# Interface swaps in a nanobody against a PqqD family protein

The starting design is a 119-residue nanobody (VHH), modelled against a largely helical face of its target, a PqqD family protein from Nitrososphaerota.

Target sequence: MEEVRLKRRGALFKDEEGGLLLVNDDNQAFKVDEVVAYIWSICDGKTVNEVVMEFAKISNVEADEVRQPLMSLLEKLRSVSLIE

Starting design: QVQLQESGGGLVQAGGSLRLSCAASERISSFLSIGWYRQAPGKEREFVATIASDGSTGYADSVKGRFTISRDNAKNTVYLQMNSLKPEDTAVYYCAAWLLRGLILRLYWGQGTQVTVSS

Computed backbone of the complex, before any changes:
């Protein structure tokens, strides 16, 4: 079990058409879908495994089928300074 | 549009083997993972196997040791080798893939292929 807990950075906004944007602390804006916005919104204070388990439960899927996709998403979010 | 097409299903006697194929309209190296699911009549769809972009694999307990997932990037295809088939393996088998583009994460499904294992 990973002991490192994720820290959420930035903020979530809606554009005029109702689309979702995440804006990092450097004022860079990224279009996201509802799934990505959800993962970002719940990840604060949680380990990677806790995020995977929570998403799997809510989505009614097995953790093993989503573990790699979610780990890749979290790494992408880190690479654009939306989590640490 | 992402399209996934399964093939290789059919009728086989218990103890036999089949190899399923999943062909993708995009390079399979672009997906975060590609996997196989199955659904028997009257049951919920269940996970069978997955292969991630780094080559790591995962299997449901019910198929471990009997099924092997693999991929061939040159043929743009993911395979499910099914050995020692049992009547309980009878189901429609679906290919599914996770794709991340920018910060948009989506799951795509194929149409399914029937596998029937007779005793």
């Amino acid at each position: 079990m990973e002991e490192v807990r994720l820290k959420r950075r930035g903020a979530l906004f809606k554009d005029e058409e109702g689309g979702l944007l995440l804006v990092n602390d450097d004022n860079q804006a990224f279009k996201v879908d509802e799934v990505v916005a959800y993962i970002w919104s719940i990840c604060d204070g949680k380990t990677v495994n806790e995020v995977v388990m929570e998403f799997a439960k809510i989505s009614n899927v097995e953790a093993d089928e989503v573990r790699q996709p979610l780990m890749s998403l979290l790494e992408k979010l880190r690479s654009v300074s939306l989590i640490e | 549009q992402v399209q996934l097409q399964e093939s290789g299903g059919g009728l086989v006697q218990a103890g036999g083997s089949l190899r399923l194929s999943c062909a993708a309209s995009e390079r399979i190296s672009s997906f975060l993972s590609i996997g196989w699911y199955r659904q028997a009549p009257g049951k919920e769809r269940e996970f069978v196997a997955t292969i991630a972009s780094d080559g790591s694999t995962g299997y449901a307990d019910s198929v471990k040791g009997r099924f092997t997932i693999s991929r061939d990037n040159a043929k743009n295809t993911v395979y499910l080798q099914m050995n020692s088939l049992k009547p309980e393996d009878t189901a429609v088998y679906y290919c599914a893939a996770w794709l991340l583009r920018g910060l948009i994460l989506r799951l795509y499904w194929g149409q399914g292929t029937q596998v029937t294992v007779s005793s």

Residues are numbered sequentially along each chain, without an antibody numbering scheme. All structures and changes in binding described here are predicted, not measured.

The binder's CDR3 supplies much of the interface. Its Trp98 rests on target Pro69, Leu100 on target Leu73 and Lys76, and Ile104 on target Val32 and Asp33, while its Leu103 sits among target Phe30, Val32, Lys76 and Leu77. From CDR1, Leu32 meets target Pro69 and Ser72, and from CDR2, Ala52 meets target Gln68. Framework residues Tyr37 and Phe47 lie against target Glu65, with the tyrosine forming a hydrogen bond.

Every swap is made in the binder. Each trial is compared with the baseline, the best design up to that point.

## Trial 1: Leu32→Asn and Leu105→Asn

Two leucines become asparagines. Leu32 lies against target Pro69 and Ser72, while Leu105 only grazes target Asp33, Val35, Val36, Leu70 and Leu73. The pair is strongly disfavored by the calculation.

The variant cannot be placed reliably on the target. A polar amide probably suits the mostly nonpolar surroundings of position 105 poorly, although either swap could be responsible.

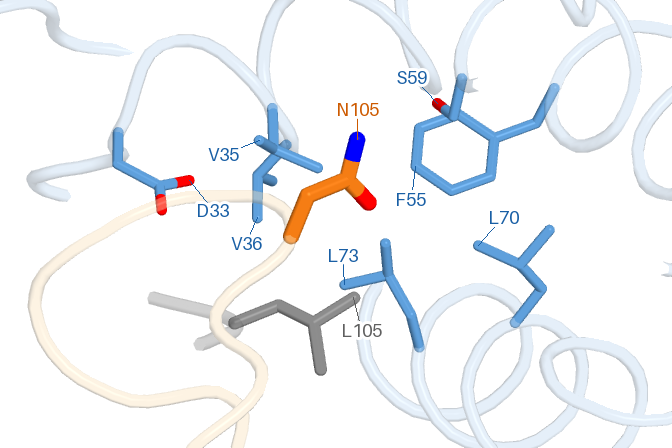
Leu105→Asn overlaid on the earlier pose, with the old side chain in gray, the new one in orange, and target residues including Val35, Val36, Leu70 and Leu73 in blue. Throughout, dashed lines are the polar contacts of just the one model drawn; the text goes by what most predictions agree on, which may be fewer bonds.

## Trial 2: Leu103→Ile

Leu103, nestled among target Phe30, Val32, Lys76 and Leu77, is exchanged for its isomer. The result is inferior by the score.

No dependable binding geometry emerges. Isoleucine is similarly hydrophobic but branches at the β-carbon, next to the backbone, so the likely problem is shape.

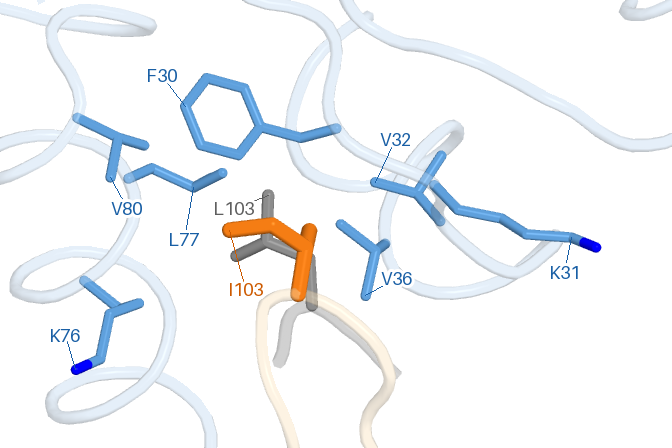
Leu103→Ile among target Phe30, Val32, Lys76 and Leu77.

## Trial 3: Leu103→Ile and Ile104→Tyr

The same isoleucine is now paired with tyrosine in place of Ile104, which contacts target Val32 and Asp33. The calculation disfavors this combination relative to the starting design.

Its contacts are too uncertain to describe. Tyrosine evidently does not make up for the swap at 103, and little can be said about its own effect.

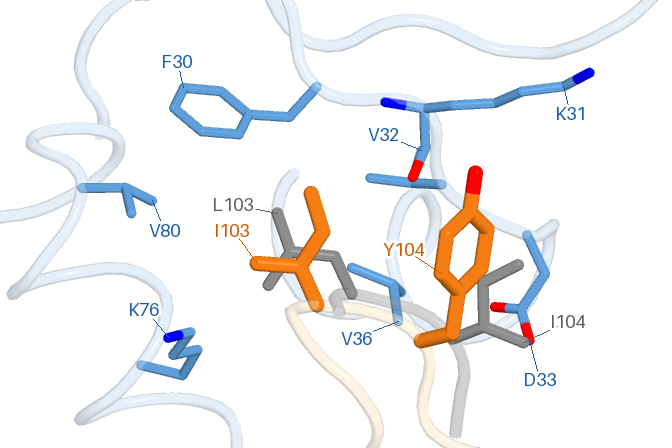
Leu103→Ile and Ile104→Tyr beside target Phe30, Val32, Asp33 and Lys76.

## Trial 4: Leu32→Phe

An aromatic ring replaces the leucine that leans on target Pro69 and Ser72. By the score, the variant is inferior to the baseline.

The prediction does not settle on a placement. The gap between CDR1 and the target helix may be too narrow for a larger, more rigid side chain.

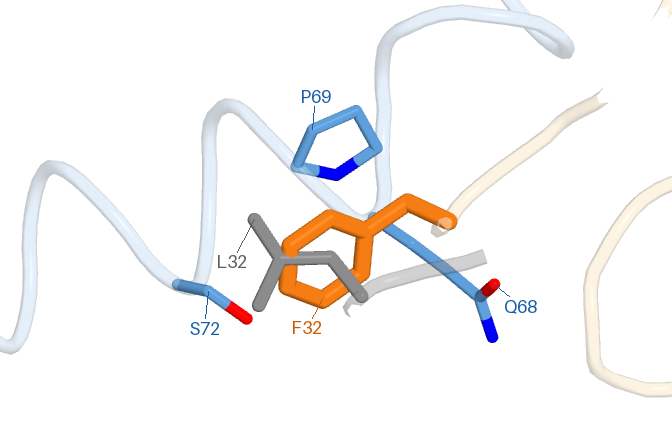
Leu32→Phe facing target Gln68, Pro69 and Ser72.

## Trial 5: Leu100→Asp

Leu100 lies along target Leu73 and Lys76, and aspartate puts a negative charge there. This swap is disfavored by the calculation.

There is no trustworthy model of the new contacts. Although a lysine is nearby, any attraction probably fails to repay the cost of losing nonpolar contact and stripping water from a carboxylate beside target Leu73.

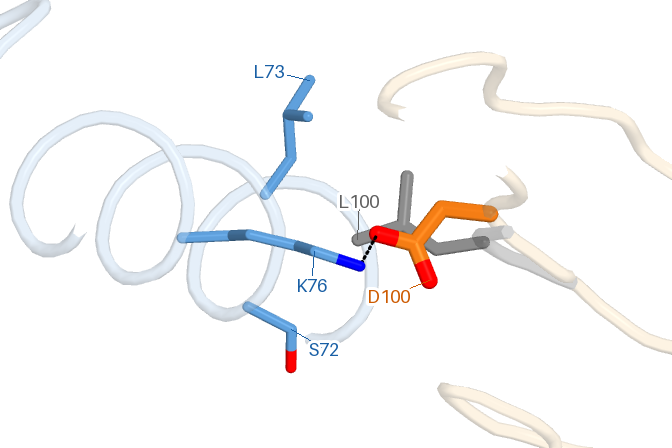
Leu100→Asp next to target Ser72, Leu73 and Lys76.

## Trial 6: Leu32→Thr

The smaller threonine takes the place of Leu32 against target Pro69 and Ser72. The calculation favors it, and it becomes part of the baseline.

Thr32 keeps only the contact with target Pro69, but the interface shifts around it. Binder Ser33 now reaches target Pro69, binder Phe47 reaches target Glu62, and binder Trp98 reaches target Phe55, while binder Leu100 loses target Lys76. A smaller residue plausibly lets its neighbors settle closer, which also fits the phenylalanine result.

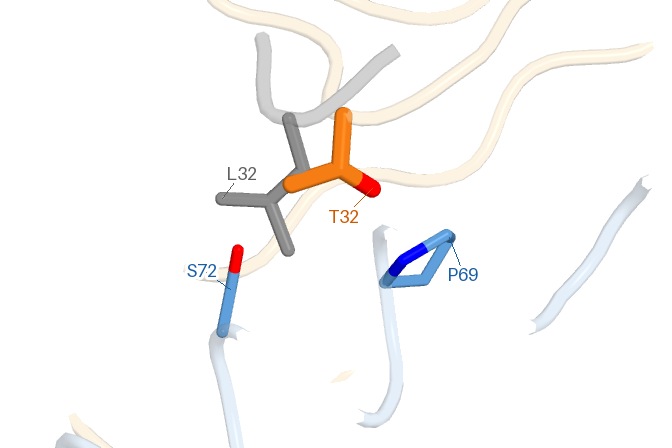
Leu32→Thr beside target Pro69 and Ser72.

## Trial 7: Ile104→Pro

In the Thr32 baseline, proline replaces the isoleucine resting on target Val32 and Asp33. The variant is far inferior by the score.

Its position on the target is unresolved. Proline restricts the backbone and removes an amide hydrogen, so it may distort the stretch of CDR3 that runs past target Asp33.

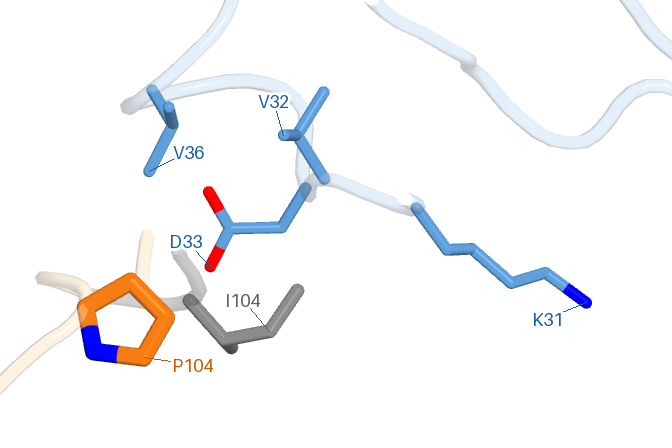
Ile104→Pro near target Lys31, Val32, Asp33 and Val36.

## Trial 8: Gly102→Tyr

Gly102, which only brushes target Lys76, becomes tyrosine. The score is essentially unchanged, and the baseline keeps glycine.

Tyr102 lies against target Phe30, and binder Leu105 gains contact with target Pro69. These added contacts do not explain the level result.

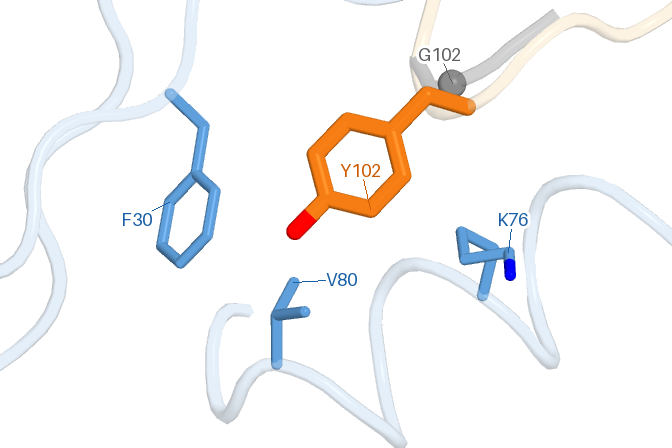
Gly102→Tyr with target Phe30, Lys76 and Val80.

## Trial 9: Thr32→Trp

Tryptophan replaces the threonine that touches target Pro69. The calculation disfavors this swap heavily.

No reliable complex is predicted. The single swaps here now suggest a size limit, with threonine ahead of leucine, phenylalanine behind it, and tryptophan well behind threonine.

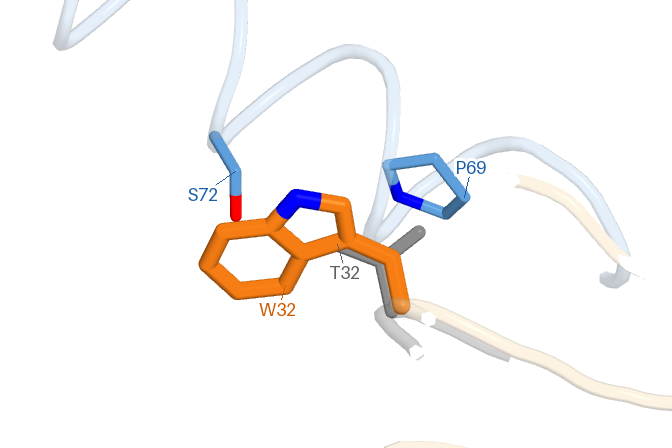
Thr32→Trp facing target Pro69 and Ser72.

## Trial 10: Gly102→Trp and Leu103→Phe

Both positions become aromatic. Gly102 skims target Lys76, and Leu103 occupies the pocket formed by target Phe30, Val32, Lys76 and Leu77. The pair is about level with the baseline by the score and is not carried forward.

Trp102 remains peripheral. Phe103 keeps the leucine's contacts, reaches target Val80 and forms a backbone-to-backbone hydrogen bond with target Asp33. The pocket appears to tolerate a larger hydrophobic residue without a β-branch, at least alongside Trp102.

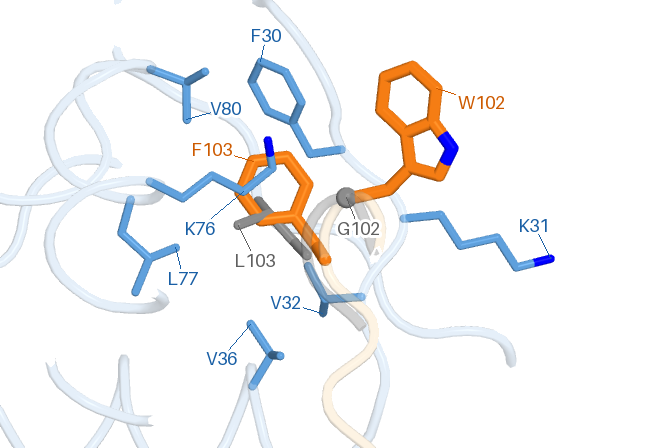
Gly102→Trp and Leu103→Phe with target Phe30, Val32, Lys76, Leu77 and Val80.

## Trial 11: Leu105→Arg

In the current baseline, Leu105 touches target Val35 and hydrogen-bonds through its backbone to target Asp33. Replacing it with arginine is strongly disfavored by the calculation.

The new contacts cannot be assigned with confidence. A long, charged side chain is probably hard to accommodate among the target's valines and leucines here.

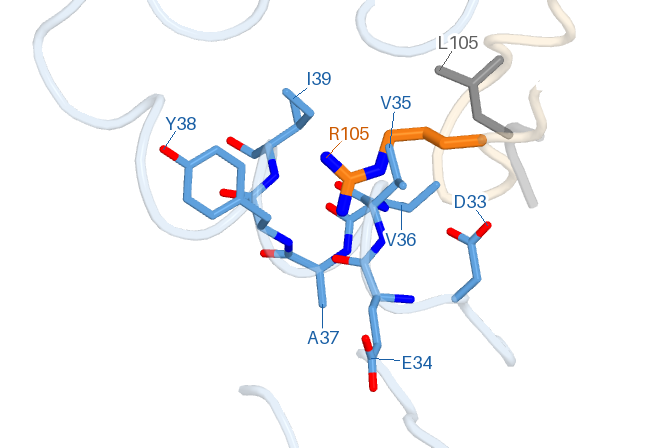
Leu105→Arg overlaid on the earlier pose, beside target residues Asp33 through Ile39.

## Trial 12: Leu103→Val

Valine shortens the side chain that sits among target Phe30, Val32, Lys76 and Leu77. By the score, this design is markedly inferior.

It has no well-defined pose. Valine shares isoleucine's β-branch and has less reach, which suggests that the pocket needs bulk farther from the backbone, as leucine and phenylalanine provide.

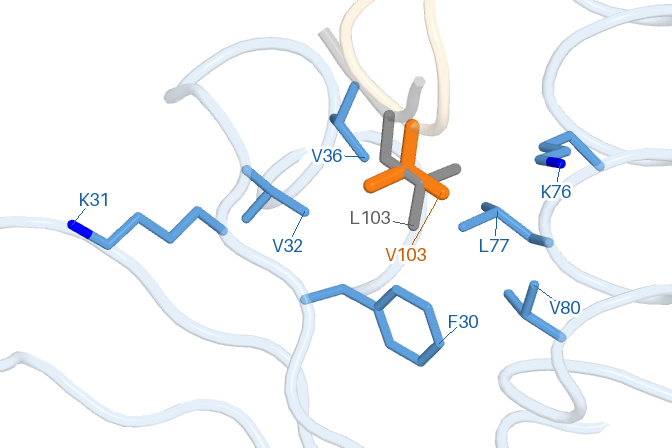
Leu103→Val among target Phe30, Val32, Lys76 and Leu77.

## Trial 13: Asp54→Thr and Ile104→Ser

Asp54 in CDR2, in marginal contact with target Gln68, becomes threonine. Ile104, against target Val32 and Asp33, becomes serine. Together they are superior by the score, and both enter the baseline.

Thr54 rests against target Gln68, Ser104 hydrogen-bonds to target Asp33, and binder Leu105 gains target Pro69. A hydroxyl may be a better neighbor than a hydrocarbon for the target's aspartate, and removing a negative charge may help near an acidic surface. Neither swap is tested alone, so the credit cannot be divided.

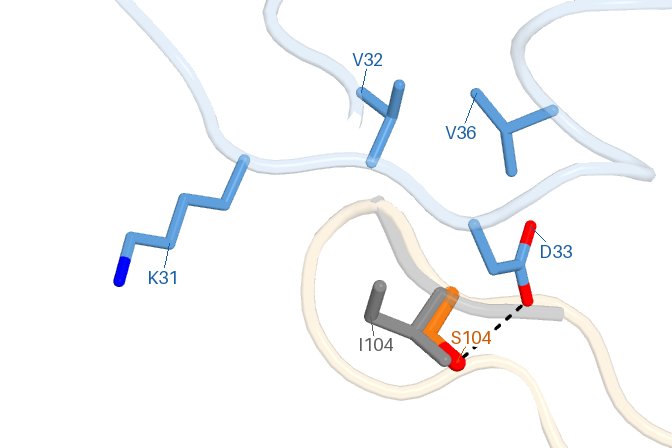
Ile104→Ser beside target Lys31, Val32, Asp33 and Val36.

## Trial 14: Thr50→Ser and Leu100→Tyr

Thr50, which contacts target Asp64 and Glu65, loses a methyl group. Leu100, now against target Ser72 and Leu73, becomes tyrosine. The calculation disfavors the pair by a wide margin.

The complex is too uncertain to interpret. Lost packing at 50, crowding of the target helix at 100, or both could account for the drop.

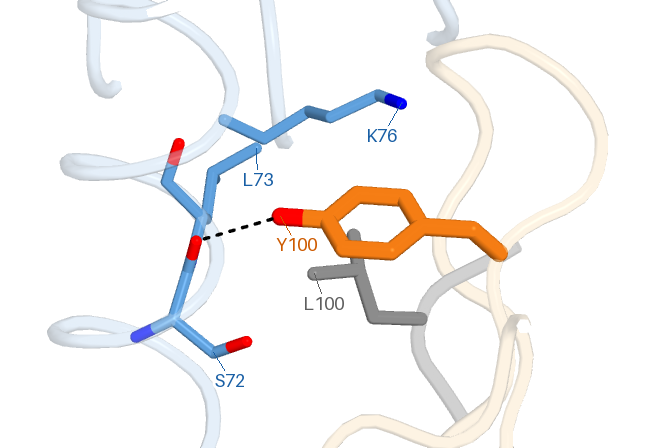
Leu100→Tyr next to target Ser72, Leu73 and Lys76.

## Trial 15: Ser33→Gln and Leu100→Thr

Glutamine replaces Ser33, which touches target Pro69 and hydrogen-bonds to the backbone of target Glu65. Threonine replaces Leu100 against target Ser72 and Leu73. The combination is far inferior by the score.

Gln33 contacts target Glu65 and Pro69 but lacks the hydrogen bond, and Thr100 touches target Ser72, Leu73 and Lys76. Binder Thr32 gains target Gln68, and binder Tyr37 and Trp98 gain target Val61. In CDR2, however, Thr50 loses target Asp64 and Glu65, and Ala52 loses target Gln68. The longer glutamine may push CDR2 away, although the swap at 100 could also contribute.

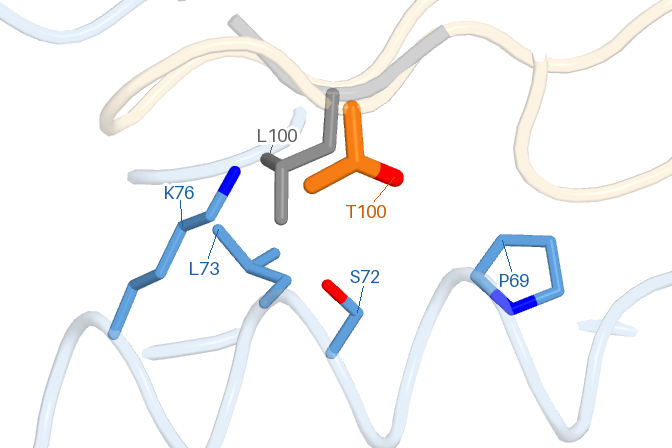
Leu100→Thr with target Pro69, Ser72, Leu73 and Lys76.

## Trial 16: Leu107→Arg

Leu107 in CDR3, which makes only glancing contact with target Glu65, becomes arginine. The swap is strongly favored by the calculation and joins the baseline.

Arg107 forms a salt bridge with target Glu65, the likely source of the predicted gain. Unlike position 105, this site seems to place an arginine's charge within easy reach of a complementary partner.

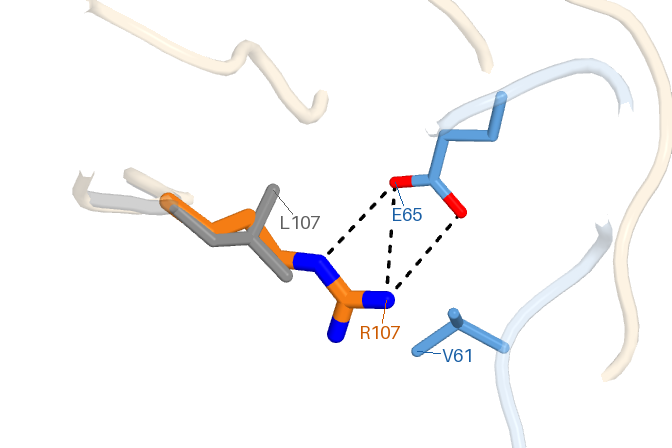
Leu107→Arg near target Val61 and Glu65.

## Trial 17: Leu105→Val

Leu105 now contacts target Val35, Pro69 and Leu73, while its backbone hydrogen-bonds to target Asp33. Shortening it to valine gives a design that is greatly inferior by the score.

Val105 keeps the hydrogen bond and the contact with target Val35 but no longer reaches target Pro69 or Leu73. Leucine's length probably matters because it bridges these two helical parts of the target.

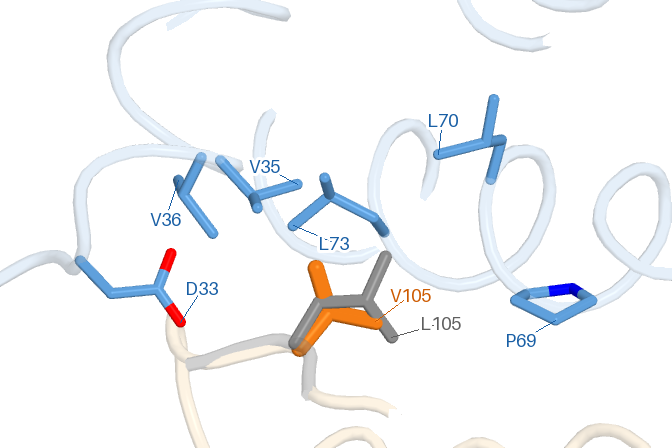
Leu105→Val among target Asp33, Val35, Pro69 and Leu73.

## The final design

The best design is the one from trial 16. It carries Leu32→Thr, Asp54→Thr, Ile104→Ser and Leu107→Arg, is far superior to the start by the score, and has a confidently predicted interface.

Final sequence: QVQLQESGGGLVQAGGSLRLSCAASERISSFTSIGWYRQAPGKEREFVATIASTGSTGYADSVKGRFTISRDNAKNTVYLQMNSLKPEDTAVYYCAAWLLRGLSLRRYWGQGTQVTVSS

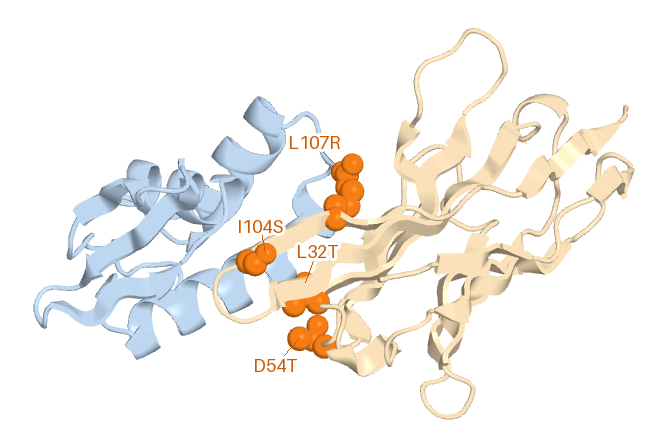
The final complex, with the target in pale blue, the binder in pale orange and the side chains that differ from the start as orange spheres.

## What this target wants from a binder

The predictions favor a hydrophobic CDR3 core. Binder Trp98 covers target Phe55, Val66 and Pro69, binder Leu100 lies along target Ser72 and Leu73, and binder Leu105 spans target Val35, Pro69 and Leu73. Position 103 suits leucine, or possibly phenylalanine, in the pocket between target Phe30 and Leu77.

Around that core, they favor polar partners for the target's acidic residues. Target Glu65 is the hub, taking a salt bridge from binder Arg107, hydrogen bonds from binder Tyr37 and Trp98, and another to its backbone from binder Ser33. A small threonine suits binder position 32, against target Pro69. Binder Ser104 and Thr54, facing target Asp33 and Gln68 respectively, are favored as a pair.

The calculations argue against aromatic bulk at binder position 32, aspartate at 100, β-branched residues at 103, proline at 104, and a shorter or positively charged side chain at 105. Large aromatics at 102 bring no predicted benefit in the designs tried, even when contacts are added.